# Fitting a nanobody to an aromatic face of a 5-oxoprolinase subunit

This site poses a mixed chemical problem: its aromatic rings need covering with nonpolar side chains, while the hydroxyls and charges around them need partners if they are to give up water. The target is a 5-oxoprolinase subunit B family protein from Actinomycetes, and the binder is a nanobody.

Target sequence: PEATPDPVVLPVVFDGPDLAEVARLVGLAVPELVRALTAAELTVAFGGFAPGFGYLTGLLPELHVPRRATPRTRVPAGAVALAGEFAGVYPRASPGGWQLVGRTDAVLFDVQREPPALLRPGVPVRFREVS

Starting nanobody: QVKLEESGGGSVQTGGSLRLTCAASGRTSGIILMGWFRQAPGKEREFVSGIVFAIDEIGYADSVKGRFTISRDNAKNTVDLQMNSLKPEDTAIYYCAALVRRPGGSLGSFEYYWGQGTQVTVSS

The two are predicted to dock like this:
């Protein structure tokens, strides 16, 4: 049977250090990029393939950007980032080369929920801009 | 459809090395990532290593970092797992997996494909 839960809405502060560079790479002003990201209808591609990191698919091709040539030695937990066709959220501080566009404090795991994990394969996801 | 065929498994003593190869065939143009999982007797299948093709990103489980190296040949349809400094706890069936975008499908449509597995046995 079809499991089509309501989209998970992730609140994102779009203040990432690569936001302006991503906007430049895709030929948009920053507010246009933020609107395009919040309009994206994303889906969790998989769990378990790269544990601790969720890969979100659904970005329009014009929003695809390469990884940074030189990865950062430390990306903070909750960083919202883009690489290739994917968006993602860093689950813990780690090295990483994705373009950092924002951050989220979303509760990704809550034992009082059924199921407790928020981002499971196939779950629809949307970003929402917050201040 | 996509077919995955593993090779290179076998028996080795602690501290030894093996190299696994996974070859993908069939409709391979939709493959977005390939990697390796393993399953020891009585345990759940666990992630070992993988490559996200479009962005050339590589991941490793913490238990294998520094000992295993995943690589992709120029053909794009094969991945290798070089396993060094093997330990008895690495004993498992190793499965190749590919995540494939469905043909003509929406941006969020994917399927996993799995190989039949190859046994790796590490003796003390």
């Amino acid at each position: 049977p079809e499991a089509t839960p309501d989209p998970v809405v992730l609140p994102v502060v779009f203040d990432g250090p690569d936001l302006a560079e991503v906007a430049r790479l895709v030929g948009l002003a920053v507010p246009e990029l933020v609107r395009a990201l919040t309009a994206a209808e994303l889906t969790v591609a998989f769990g378990g393939f790269a544990p601790g990191f969720g890969y979100l698919t659904g970005l329009l091709p014009e929003l695809h950007v390469p990884r940074r040539a030189t990865p950062r030695t430390r990306v903070p937990a909750g960083a919202v980032a883009l690489a290739g066709e994917f968006a993602g959220v860093y689950p813990r501080a780690s090295p990483g080369g994705w373009q950092l566009v924002g951050r989220t404090d979303a509760v990704l795991f809550d034992v009082q929920r059924e199921p407790p994990a928020l981002l499971r394969p196939g779950v629809p996801v949307r970003f929402r801009e917050v201040s | 459809q996509v077919k995955l065929e593993e090779s290179g498994g076998g028996s080795v003593q602690t501290g030894g090395s093996l190299r696994l190869t996974c070859a993908a065939s069939g409709r391979t143009s939709g493959i977005i990532l390939m990697g390796w999982f393993r399953q020891a007797p009585g345990k759940e299948r666990e992630f070992v290593s993988g490559i996200v093709f479009a962005i050339d990103e590589i991941g490793y489980a913490d238990s294998v970092k520094g000992r295993f190296t995943i690589s992709r040949d120029n053909a794009k349809n094969t991945v290798d797992l070089q396993m060094n400094s093997l330990k008895p706890e690495d004993t498992a069936i190793y499965y190749c997996a590919a995540l494939v975008r469905r043909p003509g499908g929406s941006l969020g449509s994917f399927e996993y494909y799995w190989g039949q597995g190859t046994q790796v046995t590490v003796s003390s």

The structures here are computational predictions, and the outcomes come from scoring their interfaces, with nothing measured. Numbering runs sequentially along each chain. Each step mutates the nanobody and is compared with the parent, the best design so far.

## The threonine edge and the aromatic centre

Step 1, M34V+G108N, is predicted to bind better. In CDR3, Gly108 only grazes the target's Thr43 and Thr57, whereas Asn108 hydrogen bonds to both and to the Gly58 backbone. An amide, which both donates and accepts, suits this polar edge. The binder's Leu107 also reaches target Leu60, while Val34 in CDR1 loses methionine's faint contact with target Phe49. Asn108 is the likelier contributor, though it is not tested alone. Both mutations carry forward.

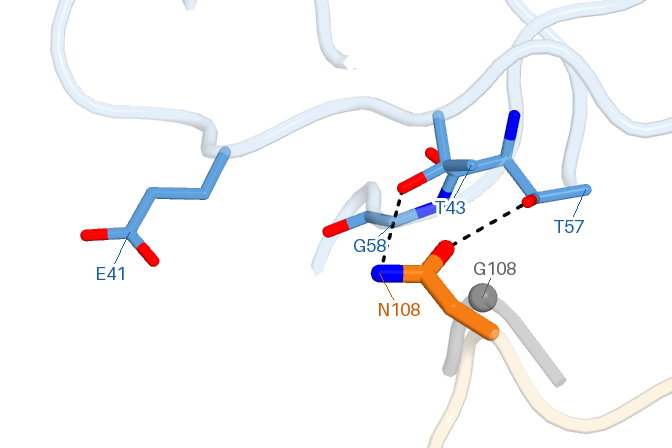
G108N beside target Glu41, Thr43, Thr57 and Gly58, with the old side chain gray, the new one orange and target residues blue. These views use one predicted model apiece and draw its polar contacts as dashes; the discussion ignores those that don't recur across predictions.

Step 2, V52N+E57L, is far inferior by the score, and the variant cannot be placed reliably. In the parent's CDR2, Val52 nestles among target Phe49, Tyr55 and Phe86, and Glu57 hydrogen bonds to Tyr55 and Trp98. Putting an amide among rings and removing a hydrogen bond acceptor could each be costly.

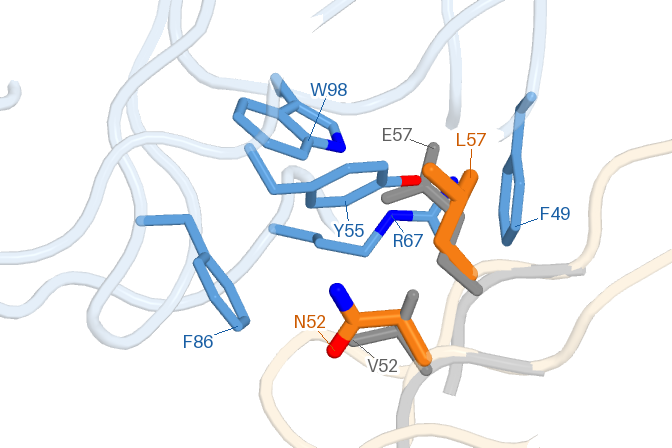
V52N+E57L laid onto the parent's pose, near target Phe49, Tyr55, Phe86 and Trp98.

Step 3, L33W+Y112M, is expected to reduce affinity sharply, with no trustworthy binding mode. Leu33 in CDR1 rests against target Phe46, where an indole may be too bulky. Methionine also lacks the hydroxyl of CDR3's Tyr112, a residue that hydrogen bonds to the target's Ala45 backbone.

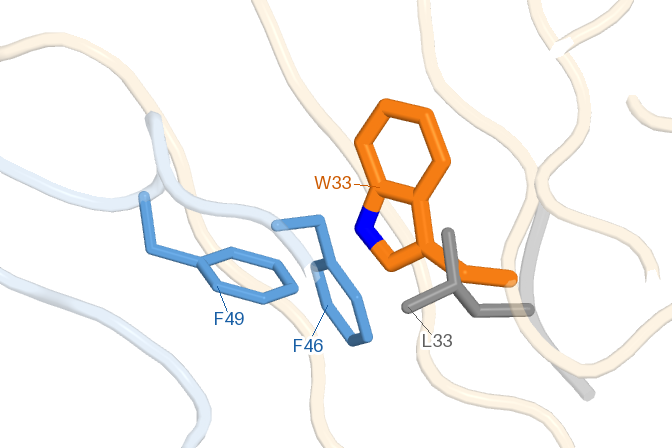
L33W near target Phe46 and Phe49.

## CDR2 and the surroundings of target Phe49

Step 4, G50V+I51V+I55Y+L99Y, is predicted to bind much worse, and its placement is uncertain. The parent's Gly50 and Ile51 merely brush target Phe49, but Ile55 fits against Arg67, Ala83 and Trp98, and Leu99 in CDR3 against Ala45. The tyrosines may overfill these aliphatic positions, although no mutation can be singled out.

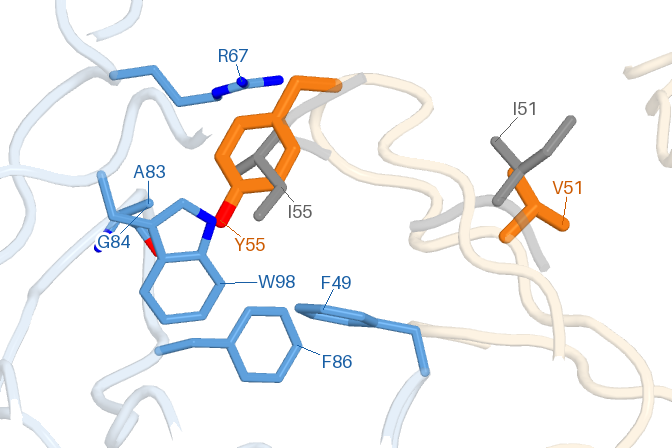
I55Y and I51V with target Phe49, Arg67, Ala83 and Trp98.

Step 5, I58L+G59E+N108Q+Y112V, scores as far inferior and yields no dependable complex. Glutamine's extra methylene could move the amide out of register with target Thr43 and Thr57. The step also removes Tyr112's hydrogen bond and changes two CDR2 residues skimming target Phe49, giving one a charge.

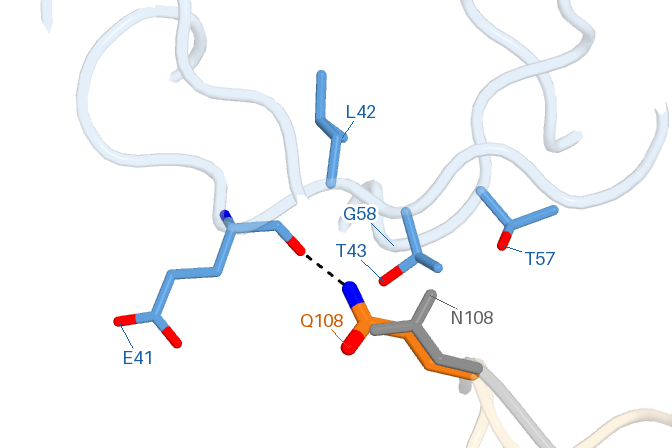
N108Q near target Thr43, Thr57 and Gly58.

With step 6, I32F+I51L+I58L+G59P, predicted binding is again much worse and the orientation unresolved. Ile32 in CDR1 lies against target Phe86, where a rigid ring might not fit. The other positions have only marginal contact with target Phe49, so any harm there may come through the shape of CDR2.

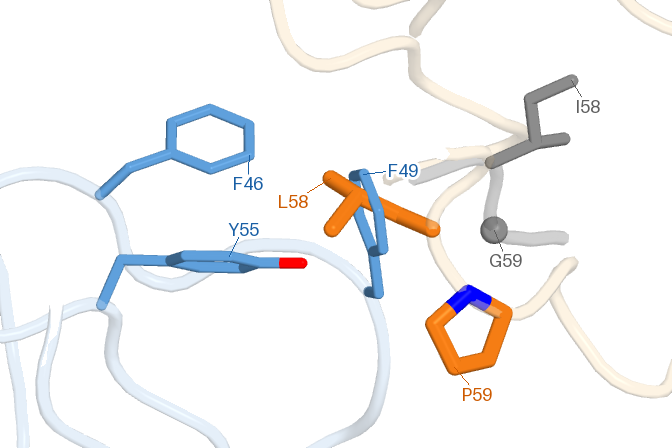
I58L+G59P laid onto the parent's pose, near target Phe46, Phe49 and Tyr55.

## Around target Phe46

Step 7, G30S+Y112W, leaves expected affinity about unchanged, so the parent stays. Position 30 in CDR1 has no stable target contact either way. Trp112 trades the Ala45 backbone hydrogen bond for a light touch on Phe46, and the binder's Ile55 picks up target Phe86. That bond appears dispensable, so its loss alone is a poor explanation for steps 3 and 5.

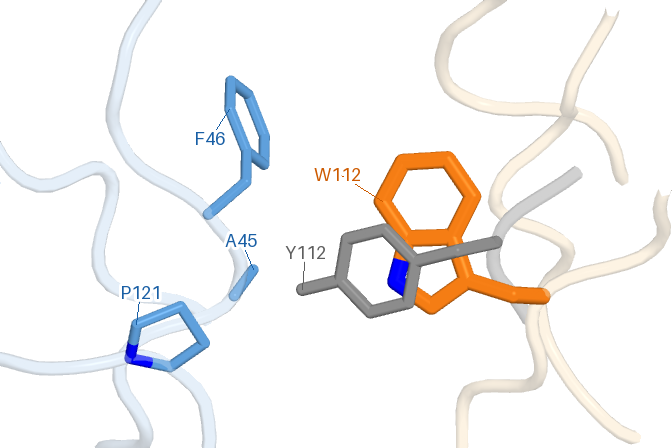
Y112W near target Ala45, Phe46 and Pro121.

Step 8, G50I+G59P, roughly ties the parent by the score and is not kept. Ile50 now meets target Phe46 and Tyr55, and Pro59 meets Phe49, but the binder's Val52 loses Phe49. The gains and the loss may cancel. Evidently position 50 can hold a branched side chain and position 59 a proline, at least together, which points toward other mutations in steps 4 and 6.

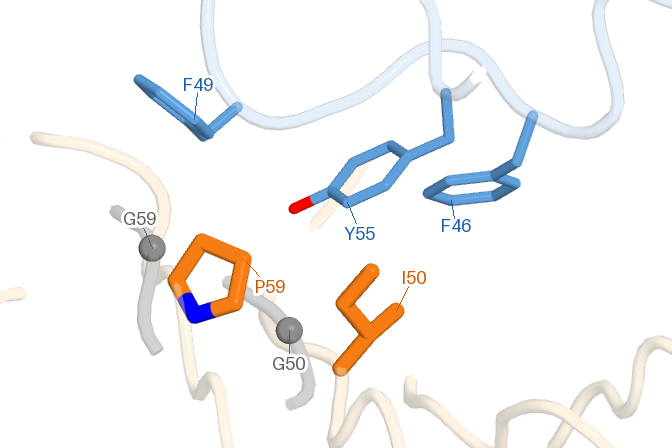
G50I+G59P with target Phe46, Phe49 and Tyr55.

Step 9, L33F+F53Y+S106G+Y112W, is expected to enhance affinity and becomes the parent. Where Leu33 touches target Phe46, Phe33 spans both Phe46 and Phe49. The binder's Trp112 and Val52 also settle against Phe46, while positions 53 and 106 make no lasting contact. Since Y112W brings no gain in step 7, the phenyl ring is a plausible driver, broader than leucine yet smaller than tryptophan. It is not isolated, however.

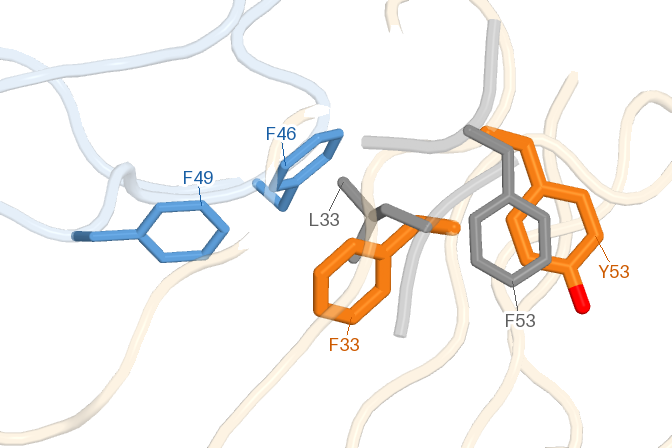
L33F and F53Y, shown with target Phe46 and Phe49.

Step 10, G50D+V52Y, is far inferior by the score, with no credible docked arrangement. Val52 is by now surrounded by target Phe46, Phe49, Tyr55 and Phe86, probably leaving little room for tyrosine. Asp50 would also bring a charge beside these rings.

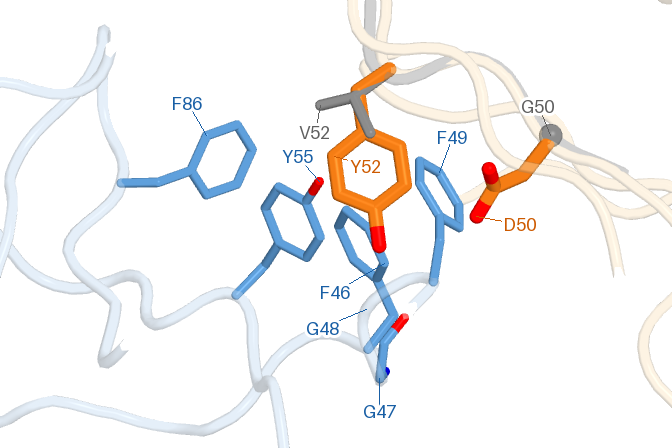
G50D+V52Y laid onto the parent's pose, near target Phe46, Phe49, Tyr55 and Phe86.

## The polar rim and the patch by target Trp98

Step 11, R101K+N108R, is predicted to bind far worse, and the model cannot settle on a complex. In the parent's CDR3, Arg101 forms a salt bridge with target Glu85, and Asn108 bonds to both threonines and the Glu41 and Gly58 backbones. Lysine preserves the charge at 101, so I suspect Arg108 more: it is long and its guanidinium cannot accept hydrogen bonds.

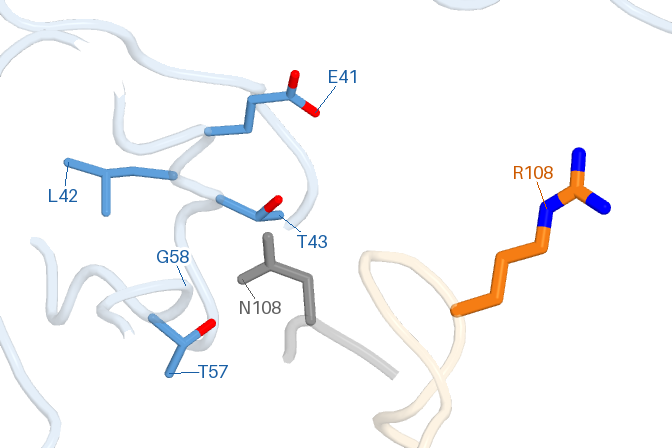
N108R laid onto the parent's pose, near target Glu41, Thr43, Thr57 and Gly58.

Step 12, A54G+I58T, is superior by the score, and both CDR2 mutations carry forward. Gly54 gives up alanine's slight contact with target Glu85, and Thr58 skims Phe49 just as isoleucine does. The contacts do not explain this gain.

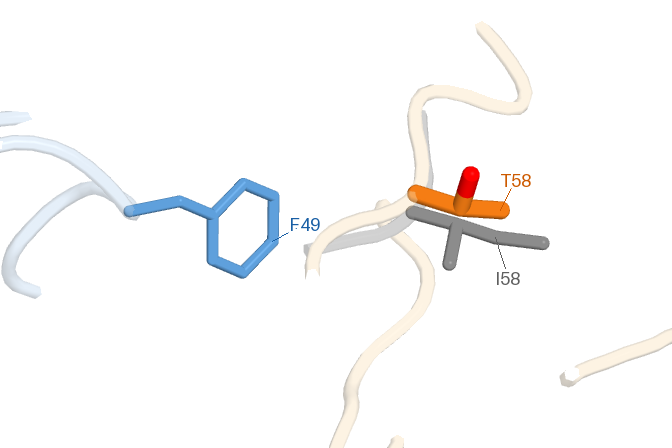
I58T beside target Phe49.

Step 13, I55V+L99N, is expected to reduce affinity. Ile55 reaches target Arg67, Ala83, Phe86 and Trp98, but valine, one carbon shorter, retains only Ala83. Polar Asn99 hardly engages target Ala45 and Phe46, which leucine covers. Both mutations thin out nonpolar contact, the likely cost.

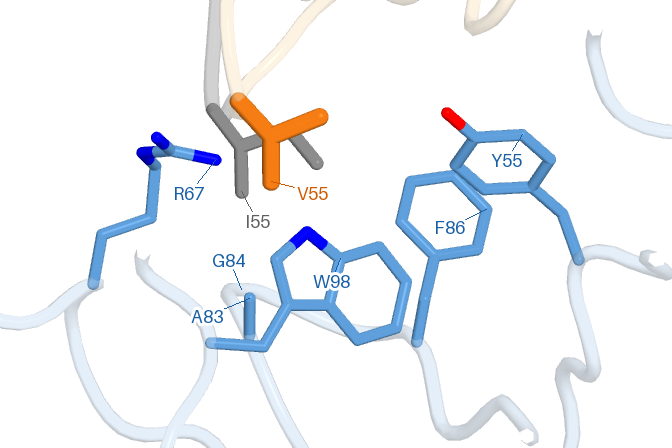
I55V with target Arg67, Ala83, Phe86 and Trp98.

Step 14, Y53A+I55P, is predicted to bind much worse. Pro55 keeps target Arg67, Ala83 and Phe86 but loses Trp98, and the binder's Asn108 loses its close fit against Thr57. Position 53 only brushes target Phe86 before and after. Proline's short reach or backbone constraint may matter, as may the loss of a tyrosine that could support the loop.

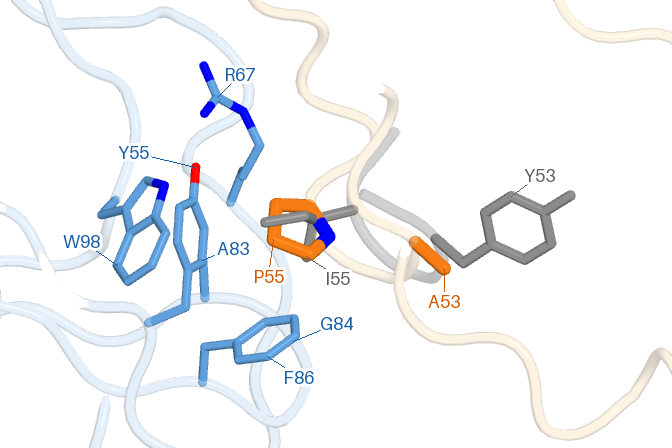
I55P and Y53A near target Arg67, Ala83, Phe86 and Trp98.

Step 15, G50M+I55K+R101L+L107D, is far inferior by the score and has no reliable placement. Lys55 would put a positive charge beside target Arg67, Leu101 cannot pair with Glu85, and Asp107 replaces a leucine lying against Gly58 and Leu60. Met50 adds bulk near target Phe49. Their shares cannot be separated.

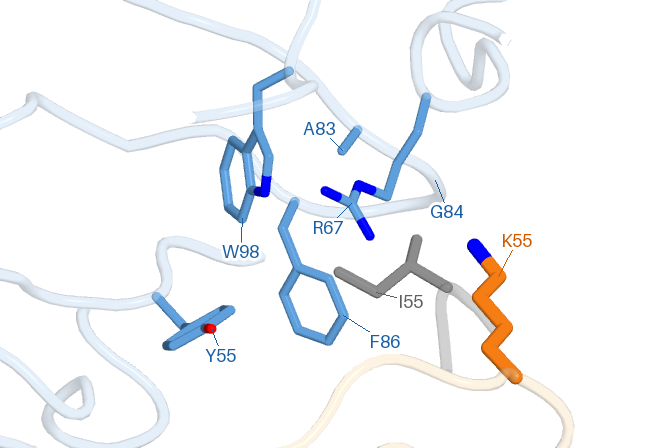
I55K laid onto the parent's pose, near target Arg67, Ala83, Phe86 and Trp98.

Step 16, I32L+E57I+T58G+F110W, is expected to reduce affinity greatly. Ile57 still touches target Arg67 but loses glutamate's salt bridge to it and the hydrogen bonds to Tyr55 and Trp98. Leu32 slips away from target Phe46 and only grazes Phe86, and Gly58 loses a faint contact with Phe49.

In CDR3, Trp110 keeps target Ala45, adds Val44 and hydrogen bonds to Thr57, while Trp112 gains contact with Phe46. However, the binder's Ile55 loses Phe86 and its Asn108 no longer sits snugly against Thr57. The losses apparently outweigh the gains.

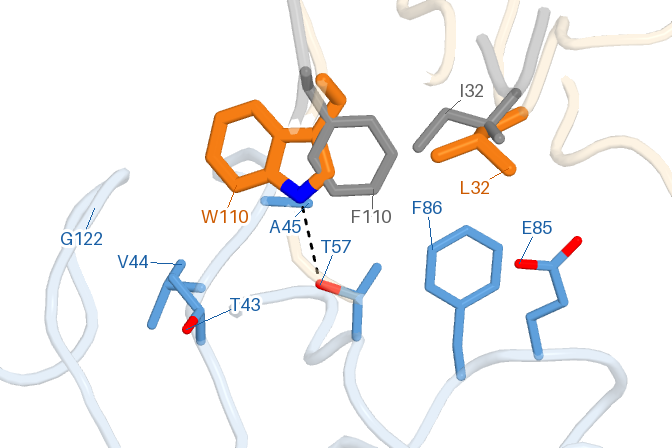
F110W and I32L with target Val44, Ala45, Thr57, Glu85 and Phe86.

## The whole interface

The best design comes from step 12 and carries L33F+M34V+F53Y+A54G+I58T+S106G+G108N+Y112W. It is predicted to bind far better than the start, with moderate confidence in the modelled interface.

Final nanobody: QVKLEESGGGSVQTGGSLRLTCAASGRTSGIIFVGWFRQAPGKEREFVSGIVYGIDETGYADSVKGRFTISRDNAKNTVDLQMNSLKPEDTAIYYCAALVRRPGGGLNSFEWYWGQGTQVTVSS

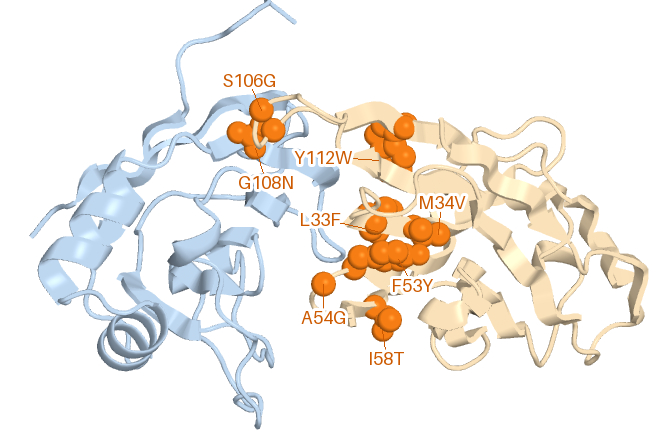
The final complex, with the target pale blue, the binder pale orange and side chains that differ from the start as orange spheres.

The predictions favor closely fitted nonpolar side chains over the target's Phe46, Phe49, Tyr55 and Phe86. The binder supplies these with Ile32, Phe33, framework Phe47, compact Val52 and Leu99. Its Ile55 has the reach to span target Ala83, Phe86 and Trp98, while Leu107 covers target Leu60 and Phe110 covers Ala45 and Thr57.

Around that core, they favor matched polar groups: binder Glu57 for target Arg67, Tyr55 and Trp98, Arg101 for target Glu85, and a short amide at 108 for the threonines and nearby backbone.

They disfavor variants with polar or bulky residues at 52, tryptophan at 33, replacements for Ile32, Ile55 or Leu99, hydrocarbon at 57, or longer side chains at 108. Every step combines mutations, so these preferences remain inferences about individual positions.